# Recognition of an SH2 domain by a minibinder

The binder covers a mixed surface on an SH2 domain-containing protein from Testudines, the turtles. An exposed strand edge runs beside a patch of hydrophobic side chains, with lysines and arginines around the rim. The binder has 85 residues and is mostly helical, with a short strand. All structures and binding effects described here come from computation, and none has been measured in a laboratory.

Target sequence: SRLPSAPQDPGMQDQAWYAGSCDRHLADSPPLPQDSAFMVRQSSGQGWNQPFTLAVLYKGHVYNIPIRYVESSRQYALGKDGKSREERFDSVAGIIQHYREHPLVLIEGSSASRAHTCLLFPVKP

Starting binder: MSLEEFKKALKEAYEYYAEQGVIGFHASKEAIFKFLDKMAKKGYISKEKAKKAKKAINSYNSEKIDNAGETILYLIENGFLDINQ

This is the structural model for those sequences.
Amino acid sequence: SRLPSAPQDPGMQDQAWYAGSCDRHLADSPPLPQDSAFMVRQSSGQGWNQPFTLAVLYKGHVYNIPIRYVESSRQYALGKDGKSREERFDSVAGIIQHYREHPLVLIEGSSASRAHTCLLFPVKP
Amino acid sequence: MSLEEFKKALKEAYEYYAEQGVIGFHASKEAIFKFLDKMAKKGYISKEKAKKAKKAINSYNSEKIDNAGETILYLIENGFLDINQ
């Protein structure tokens, strides 16, 4: 990668939710067995400022949520860039810990319904 | 509508939802098809192009499509769809 190194966090490799790099088939069909199951993978084919993707299953839909790296502060942010003020975290593990206790707000596009889920069941394929 | 105006509108939509706390989106094949039909009815795209776009989406693994706007942008950039205005 030509980015300033996405942090090589040794604790991240050992996390029960970190899949590392995975091929397109795993990214297209993550093995998330139940609602609120989640995993983190390296992004592929993404811009240099999105090193990871959080995948979470809820009510039959897999939500792929970018994890962005903000170079100026060396912090991570969850979700697409669109807030005037956004919460930032020193590590991906910090994001995961936060959303174990605070629901993600999700939109299913066919119904425009809002859903809320925490990250409950880590998966490492 | 030009491609650049469409990209700007897409960015503004993300900003609107992000300010409301929305962090994740899922767009089903059904939602994308309804959107294409609405654009064709309003004259933003031709009905023929909407039909071609739906066919392309059916050959694409659309169950992994994360965002309807990004899917539409992909279709425009690859010649499956035009914006008439």

At the outset, the binder's G24 and H26 pair with the target's backbone at V105, I107 and G109, while its I23 rests against the target's I65, L78 and L104. Each candidate is made from, and compared with, the best design so far, called the parent sequence.

## I23L/F35K/N67T

With I23L/F35K/N67T, the binder is predicted to rank above the parent sequence. Leucine at loop position 23 keeps the backbone hydrogen bond to the target's V105 and the packing against L78 and L104, but trades I65 for Y99. Moving the branch point outward may suit this hydrophobic patch.

Neither K35 nor T67 touches the target steadily. The binder's Y14 gains a hydrogen bond to the target's K80 backbone, while its E15 and A18 leave the target's G82. No single swap can be credited, and all three carry forward.

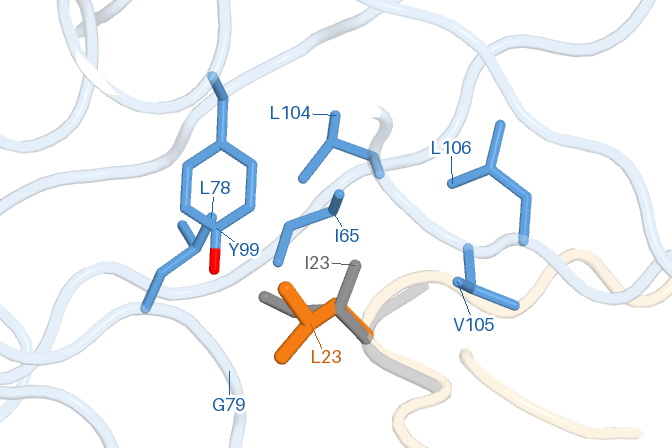
I23L beside the target's I65, L78, Y99 and L104, with the old side chain gray, the new one orange and target residues blue. Here and below, any dashes link polar atoms that lie close in one sampled model; the discussion ignores those that don't recur across predictions.

## K11E/F25Y/H26S

Predicted affinity after K11E/F25Y/H26S stands below that of the parent sequence, which is kept. Serine at strand position 26 preserves the backbone pairing and still touches the target's H61 and Y63. It lacks the histidine's hydrogen bonds to H61 and the V62 backbone, probably because it is too short. That loss may outweigh Y25's closer packing on the target's I107. Binder position 11 stays out of contact.

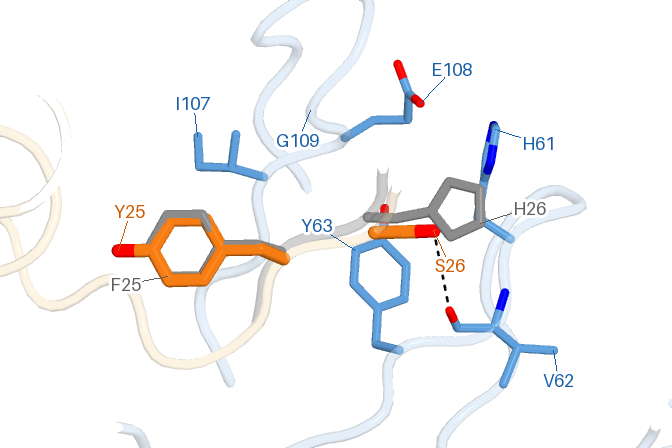
H26S and F25Y near the target's H61, V62, Y63 and I107.

## E19Q/A31R/E63Q

For E19Q/A31R/E63Q, computed binding is far lower. The candidate has no reliable bound structure, so explanations must rest on the parent's contacts. There, the binder's E63 forms a salt bridge with the target's R41, which neutral glutamine cannot reproduce. Arginine may also crowd the spot where the binder's small A31 meets the target's S110. The binder's E19 only grazes the target.

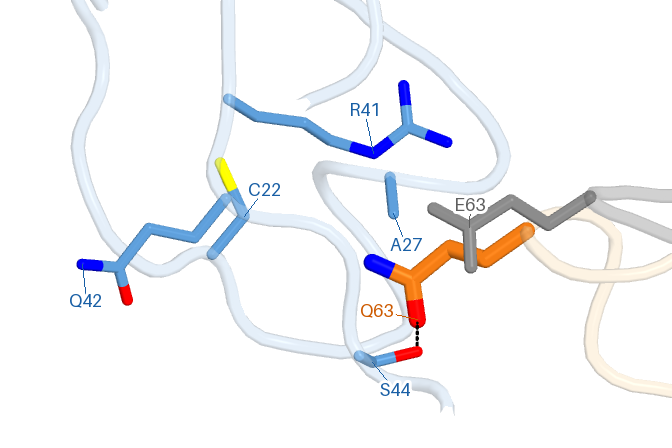
E63Q near the target's R41, Q42 and S44.

## A18E/E19R/E63N

Assuming the binder acquires A18E/E19R/E63N, the complex is expected to be far less stable, and its geometry is uncertain. Asparagine 63 is both shorter and uncharged, forfeiting the salt bridge to the target's R41. Binder positions 18 and 19 contribute little contact in the parent, although R19 could be repelled by the target's nearby R85.

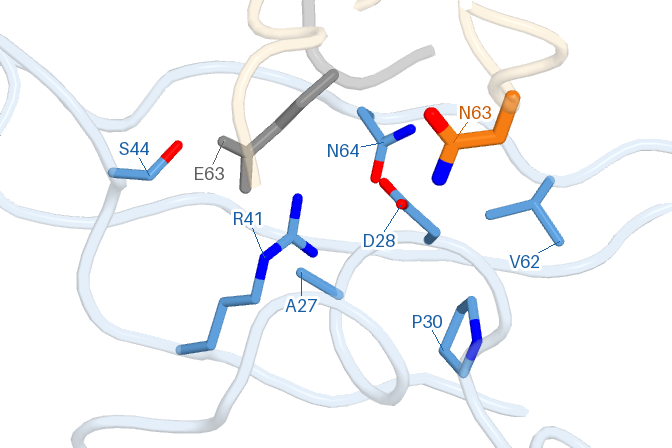
E63N laid onto the parent's pose, near the target's R41, S44 and N64.

## V22A/G24D/E63D

With V22A/G24D/E63D, the binder likely ranks far below the parent sequence, with no dependable placement. Alanine 22 offers less surface than valine to the target's V105, L106 and I107. Aspartate 24 adds bulk and charge where glycine pairs with the target's backbone. Aspartate 63 keeps its charge but may fall short of the target's R41.

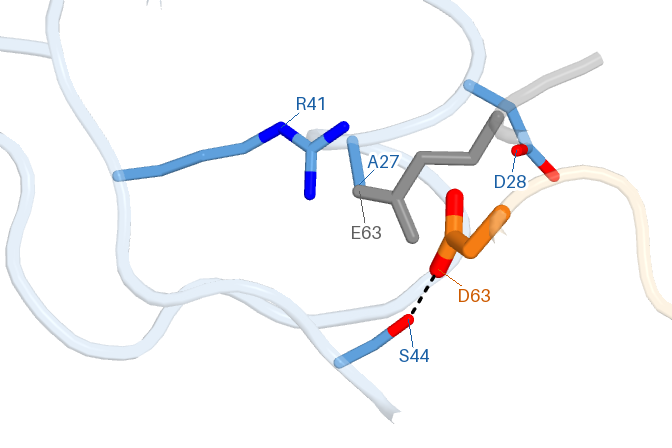
E63D near the target's D28, R41 and S44.

## E63R/D66Q/E70Q

Modelled affinity after E63R/D66Q/E70Q falls far below the parent's, and no clear binding mode emerges. All three acids lie on the binder's fourth helix, where E63 pairs with the target's R41, and D66 and E70 with its K80. The swaps remove these salt bridges and set arginine against arginine, so lost charge complementarity is a plausible cause.

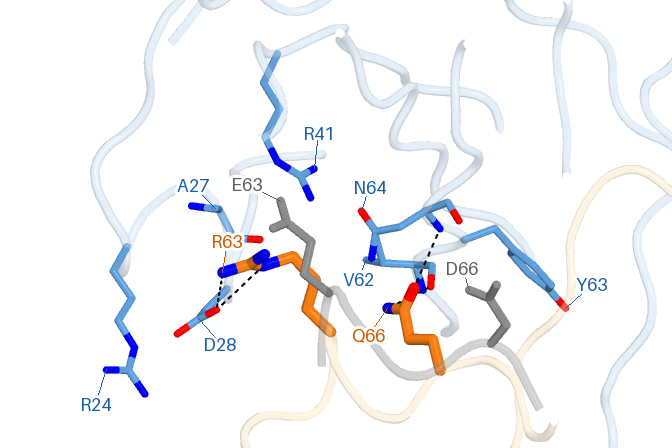
E63R and D66Q near the target's R24, R41 and N64.

## Y17L/Q20N/H26D

For Y17L/Q20N/H26D, predicted binding is much lower and the complex is poorly defined. Leucine 17 replaces a ring that lies against the target's I107, and asparagine 20 shortens an amide that hydrogen-bonds to its R114. Aspartate 26, like serine earlier, lacks the ring that fits against the target's H61 and Y63. Any of these could contribute.

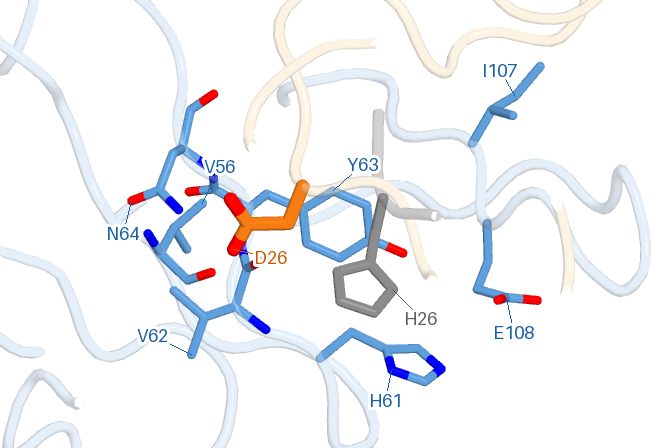
H26D laid onto the parent's pose, near the target's H61, V62 and Y63.

## E15D/G24Q/E70N

If the binder takes on E15D/G24Q/E70N, the modelled complex is far less stable, with no settled arrangement. The binder's E15 has no steady partner to lose. Asparagine 70 gives up a salt bridge to the target's K80. Glutamine 24, though neutral, may obstruct pairing with the target's V105 and I107 through size alone.

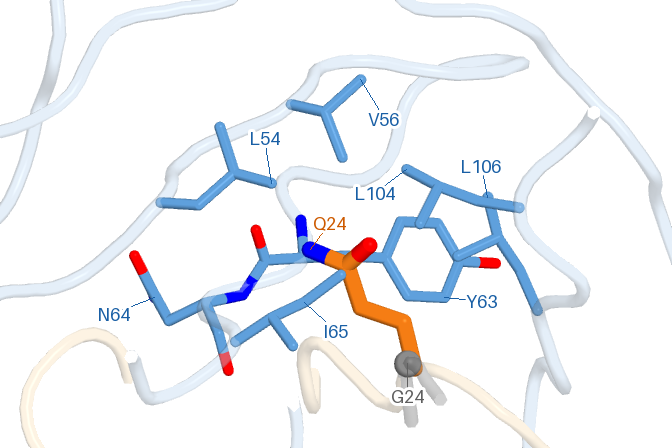
G24Q laid onto the parent's pose, near the target's Y63, I65 and L106.

## L23P/N61S/S62D

With L23P/N61S/S62D, the binder is expected to rank far below the parent sequence and cannot be placed reliably. Only position 23 has steady target contacts in the parent. Proline there lacks a backbone NH, which may break the hydrogen bond to the target's V105, and has less reach toward L78, Y99 and L104.

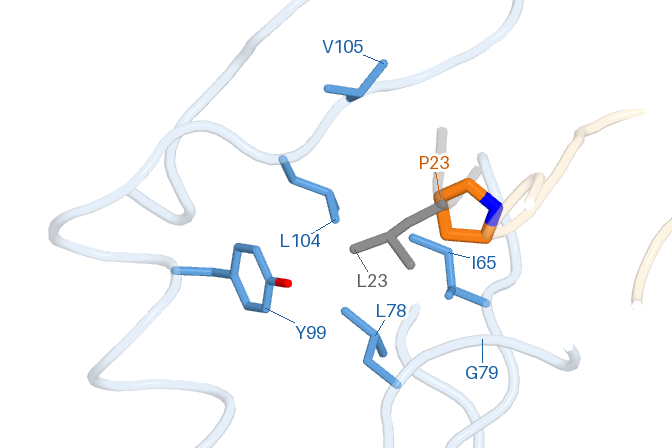
L23P beside the target's L78, Y99, L104 and V105.

## Y14K/Q20H/D66Y

Computed affinity after Y14K/Q20H/D66Y stands far below the parent's, without a trustworthy pose. The target's K80 normally has the binder's Y14 against it and D66 as a counter-charge. The swaps bring in a like charge and remove an opposite one, probably making this lysine a poor neighbour. Histidine 20 may also miss glutamine's hydrogen bond to the target's R114.

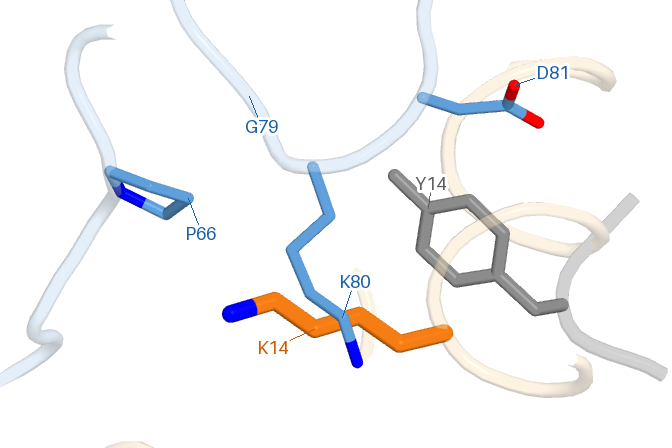
Y14K laid onto the parent's pose, near the target's G79, K80 and D81.

## S28E/E30K/S62P

For S28E/E30K/S62P, binding is predicted to be far lower, and the bound geometry is unresolved. The contacts do not explain this, since of these binder residues only S28 even brushes the target, at E108 and S110. Repulsion between the new glutamate and the target's E108 is possible, as is distortion of the binder's fourth helix by proline.

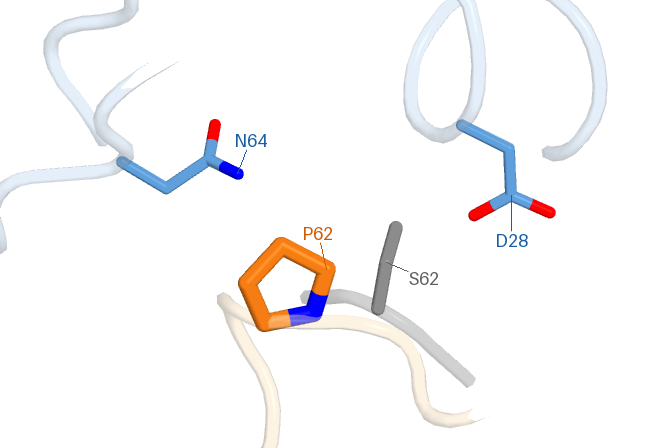
S62P laid onto the parent's pose, near the target's D28 and N64.

## E15M/E19Q/F25N

Given E15M/E19Q/F25N, the complex should be far less stable by prediction, and no convincing structure results. Again the contacts say little: the binder's E15 has no steady partner, E19 grazes the target's R85, and F25 lightly touches its Y63 and I107. The aromatic ring may support the binder's own strand in a way that asparagine cannot.

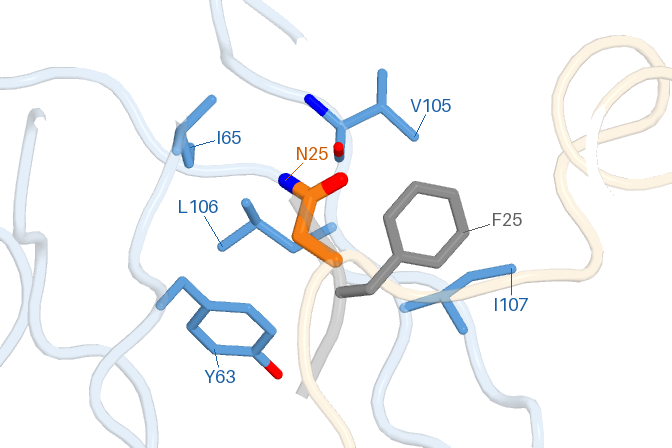
F25N laid onto the parent's pose, near the target's Y63 and I107.

## A18D/M39I/L73N

With A18D/M39I/L73N, the binder is predicted to rank far above the parent sequence. Two positions without steady contacts now reach the target. On the first helix, D18 lies against the target's K83, where a negative charge should be welcome. On the fourth, N73 hydrogen-bonds to the target's G109 backbone, which leucine's side chain cannot do. The binder's I39 stays out of contact.

The binder's K35 also bonds to the G109 backbone, its F25 packs against that glycine, and its L23 reaches the target's I65, though its V22 leaves V105. The gain belongs to the swaps together, and this candidate becomes the parent sequence.

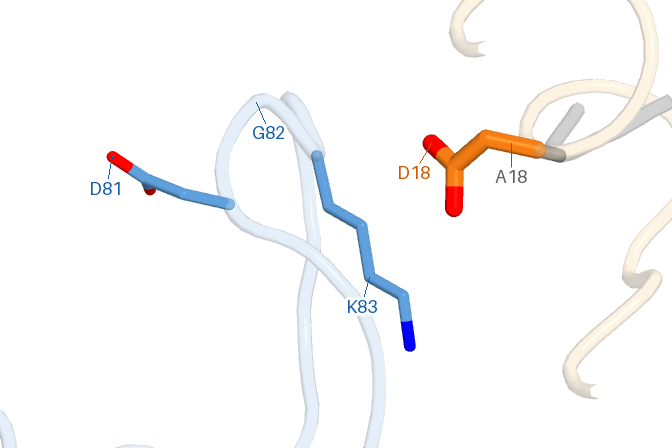
A18D near the target's D81, G82 and K83.

## D18E/N61T/N73D

Expected affinity after D18E/N61T/N73D lies far below that of the new parent, with no reliable pose. Glutamate 18 keeps the charge but may be too long for the fit against the target's K83. Aspartate 73 loses the amide's ability to donate a hydrogen bond, possibly the one to the target's G109. The binder's N61 barely reaches the target's D28.

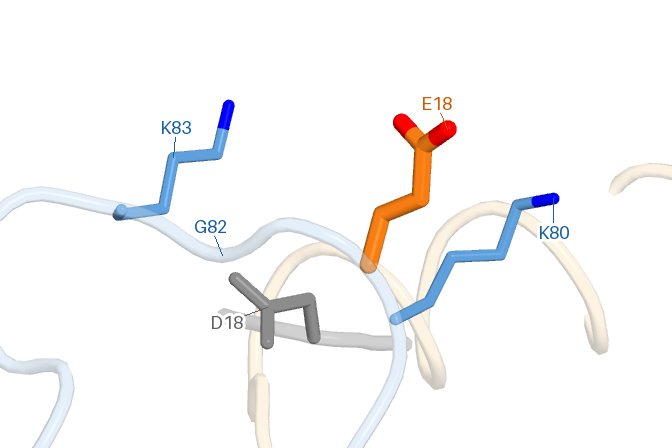
D18E near the target's K80, G82 and K83.

## D18A/L23I/N73L

For D18A/L23I/N73L, which restores three starting residues, modelled binding is far lower. A18 only skims the target's K83, I23 misses its Y99, and L73 makes no bond to its G109. The binder's Y14 also loses the target's D81, and its F25 loses G109.

New hydrogen bonds from the binder's E19 to the target's S84, and renewed packing of V22 on the target's V105, apparently do not compensate. Since I39 remains, it seems insufficient to sustain the earlier gain.

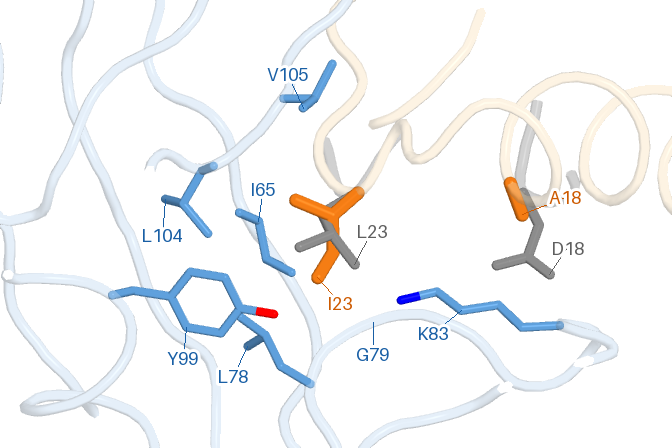
L23I and D18A near the target's L78, K83, Y99 and L104.

## D18E/G24V/N61D

Assuming the binder acquires D18E/G24V/N61D, the computed complex is much less stable and has no clear geometry. Branched valine at position 24 may hold the paired strands apart. Glutamate 18 again lengthens the side chain facing the target's K83, and aspartate 61 puts a like charge near the target's D28.

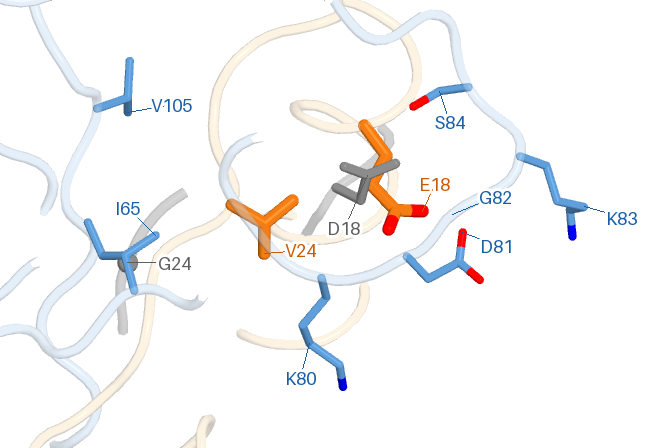
D18E and G24V near the target's I65, K83 and V105.

## Y14Q/K35N/N73I

With Y14Q/K35N/N73I, the binder likely ranks far below the parent sequence. Tyrosine 14 packs against the target's K80 and D81 and hydrogen-bonds to their backbone, whereas glutamine scarcely touches K80. Neither N35 nor I73 retains the bond to the target's G109.

The binder's L23, F25 and E63 also lose packing on the target's I65, G109 and N64, respectively. This suggests that the peripheral contacts help seat the whole interface.

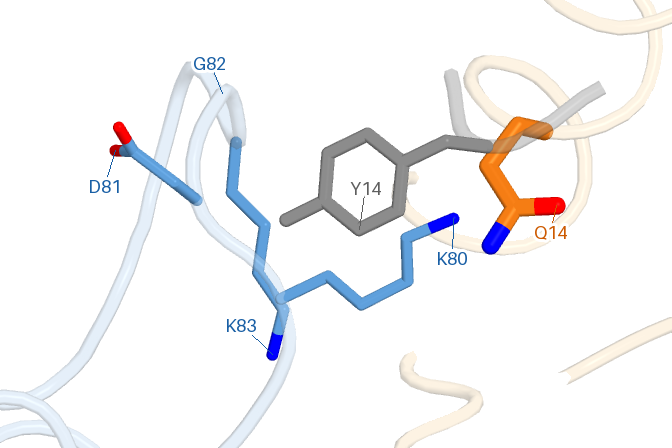
Y14Q near the target's K80, D81 and G82.

## D18E/Q20K/V22T

Predicted affinity after D18E/Q20K/V22T stands far below the parent's, and the binder's placement is uncertain. Lysine 20 faces the target's R114 with a like charge, and threonine 22 puts a hydroxyl where valine meets the target's hydrophobic I107. Glutamate 18 recurs, but never appears alone, so its own cost is unknown.

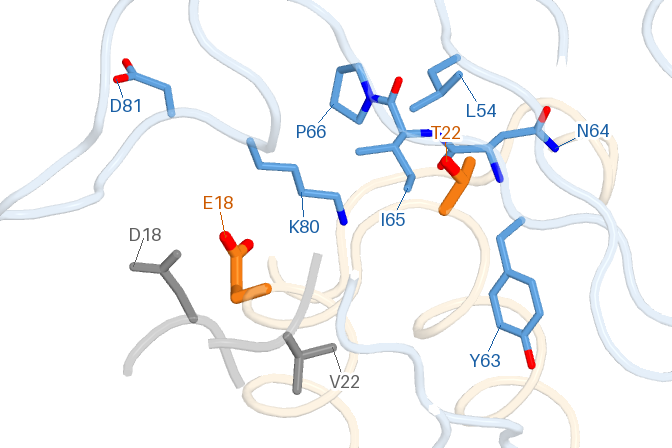
V22T and D18E laid onto the parent's pose, near the target's Y63, I65 and K80.

## Y14E/G24W/E70W

For Y14E/G24W/E70W, computed binding is far lower, with no credible bound structure. Tryptophan 24 probably cannot fit between the partners. Position 14 loses its ring and position 70 its charge, both of which engage the target's K80, and the new glutamate evidently does not make up for these changes.

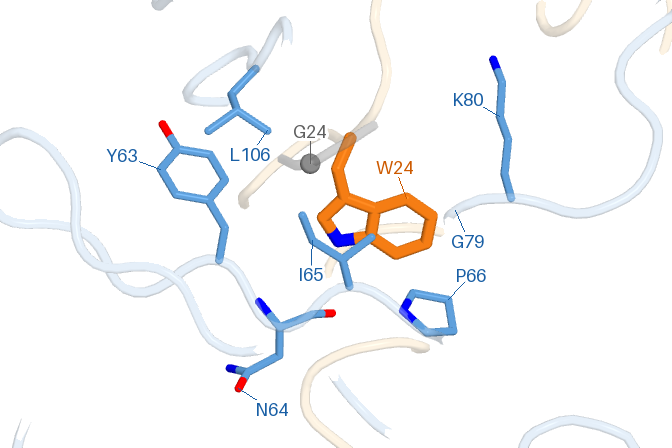
G24W near the target's Y63, I65 and L106.

## What this target wants from a binder

The best design combines I23L/F35K/N67T with A18D/M39I/L73N. It is predicted to bind far better than the starting binder, with a confidently modelled interface.

Final binder: MSLEEFKKALKEAYEYYDEQGVLGFHASKEAIFKKLDKIAKKGYISKEKAKKAKKAINSYNSEKIDTAGETINYLIENGFLDINQ

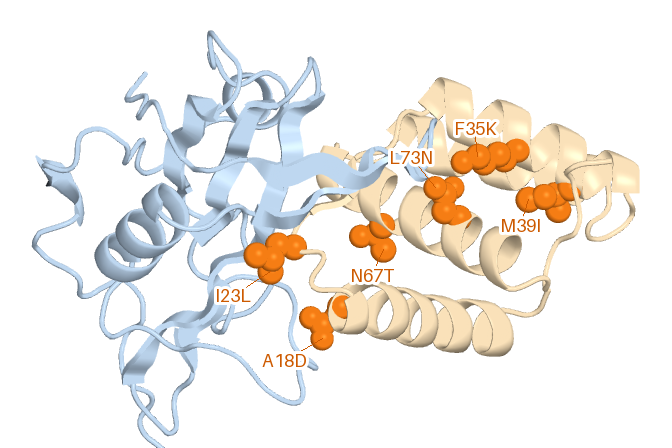
The final complex, with the target pale blue, the binder pale orange and side chains that differ from the start as orange spheres.

Because swaps always come in groups, preferences at single positions are inferences. At the centre, the predictions favor backbone pairing with the target's V105, I107 and G109, with glycine at binder position 24 and histidine at 26 to engage the target's H61, V62 and Y63. They favor leucine at 23 for the target's I65, L78, Y99 and L104, and the binder's Y17, V22 and F25 around its I107.

Around the rim, they favor acidic or polar partners for the target's basic residues: the binder's D18 for K83, Q20 for R114, E63 for R41, and T67 and E70 for K80. The binder's Y14 holds the target's K80 and D81, while its K35 and N73 hydrogen-bond to the G109 backbone.

The predictions argue against any added bulk at binder position 24, proline at 23, loss of the rings at 14 and 26, and neutral or positive residues in place of the acids on the fourth helix. Even keeping a charge while changing its reach, as at 18 and 63, calls for caution.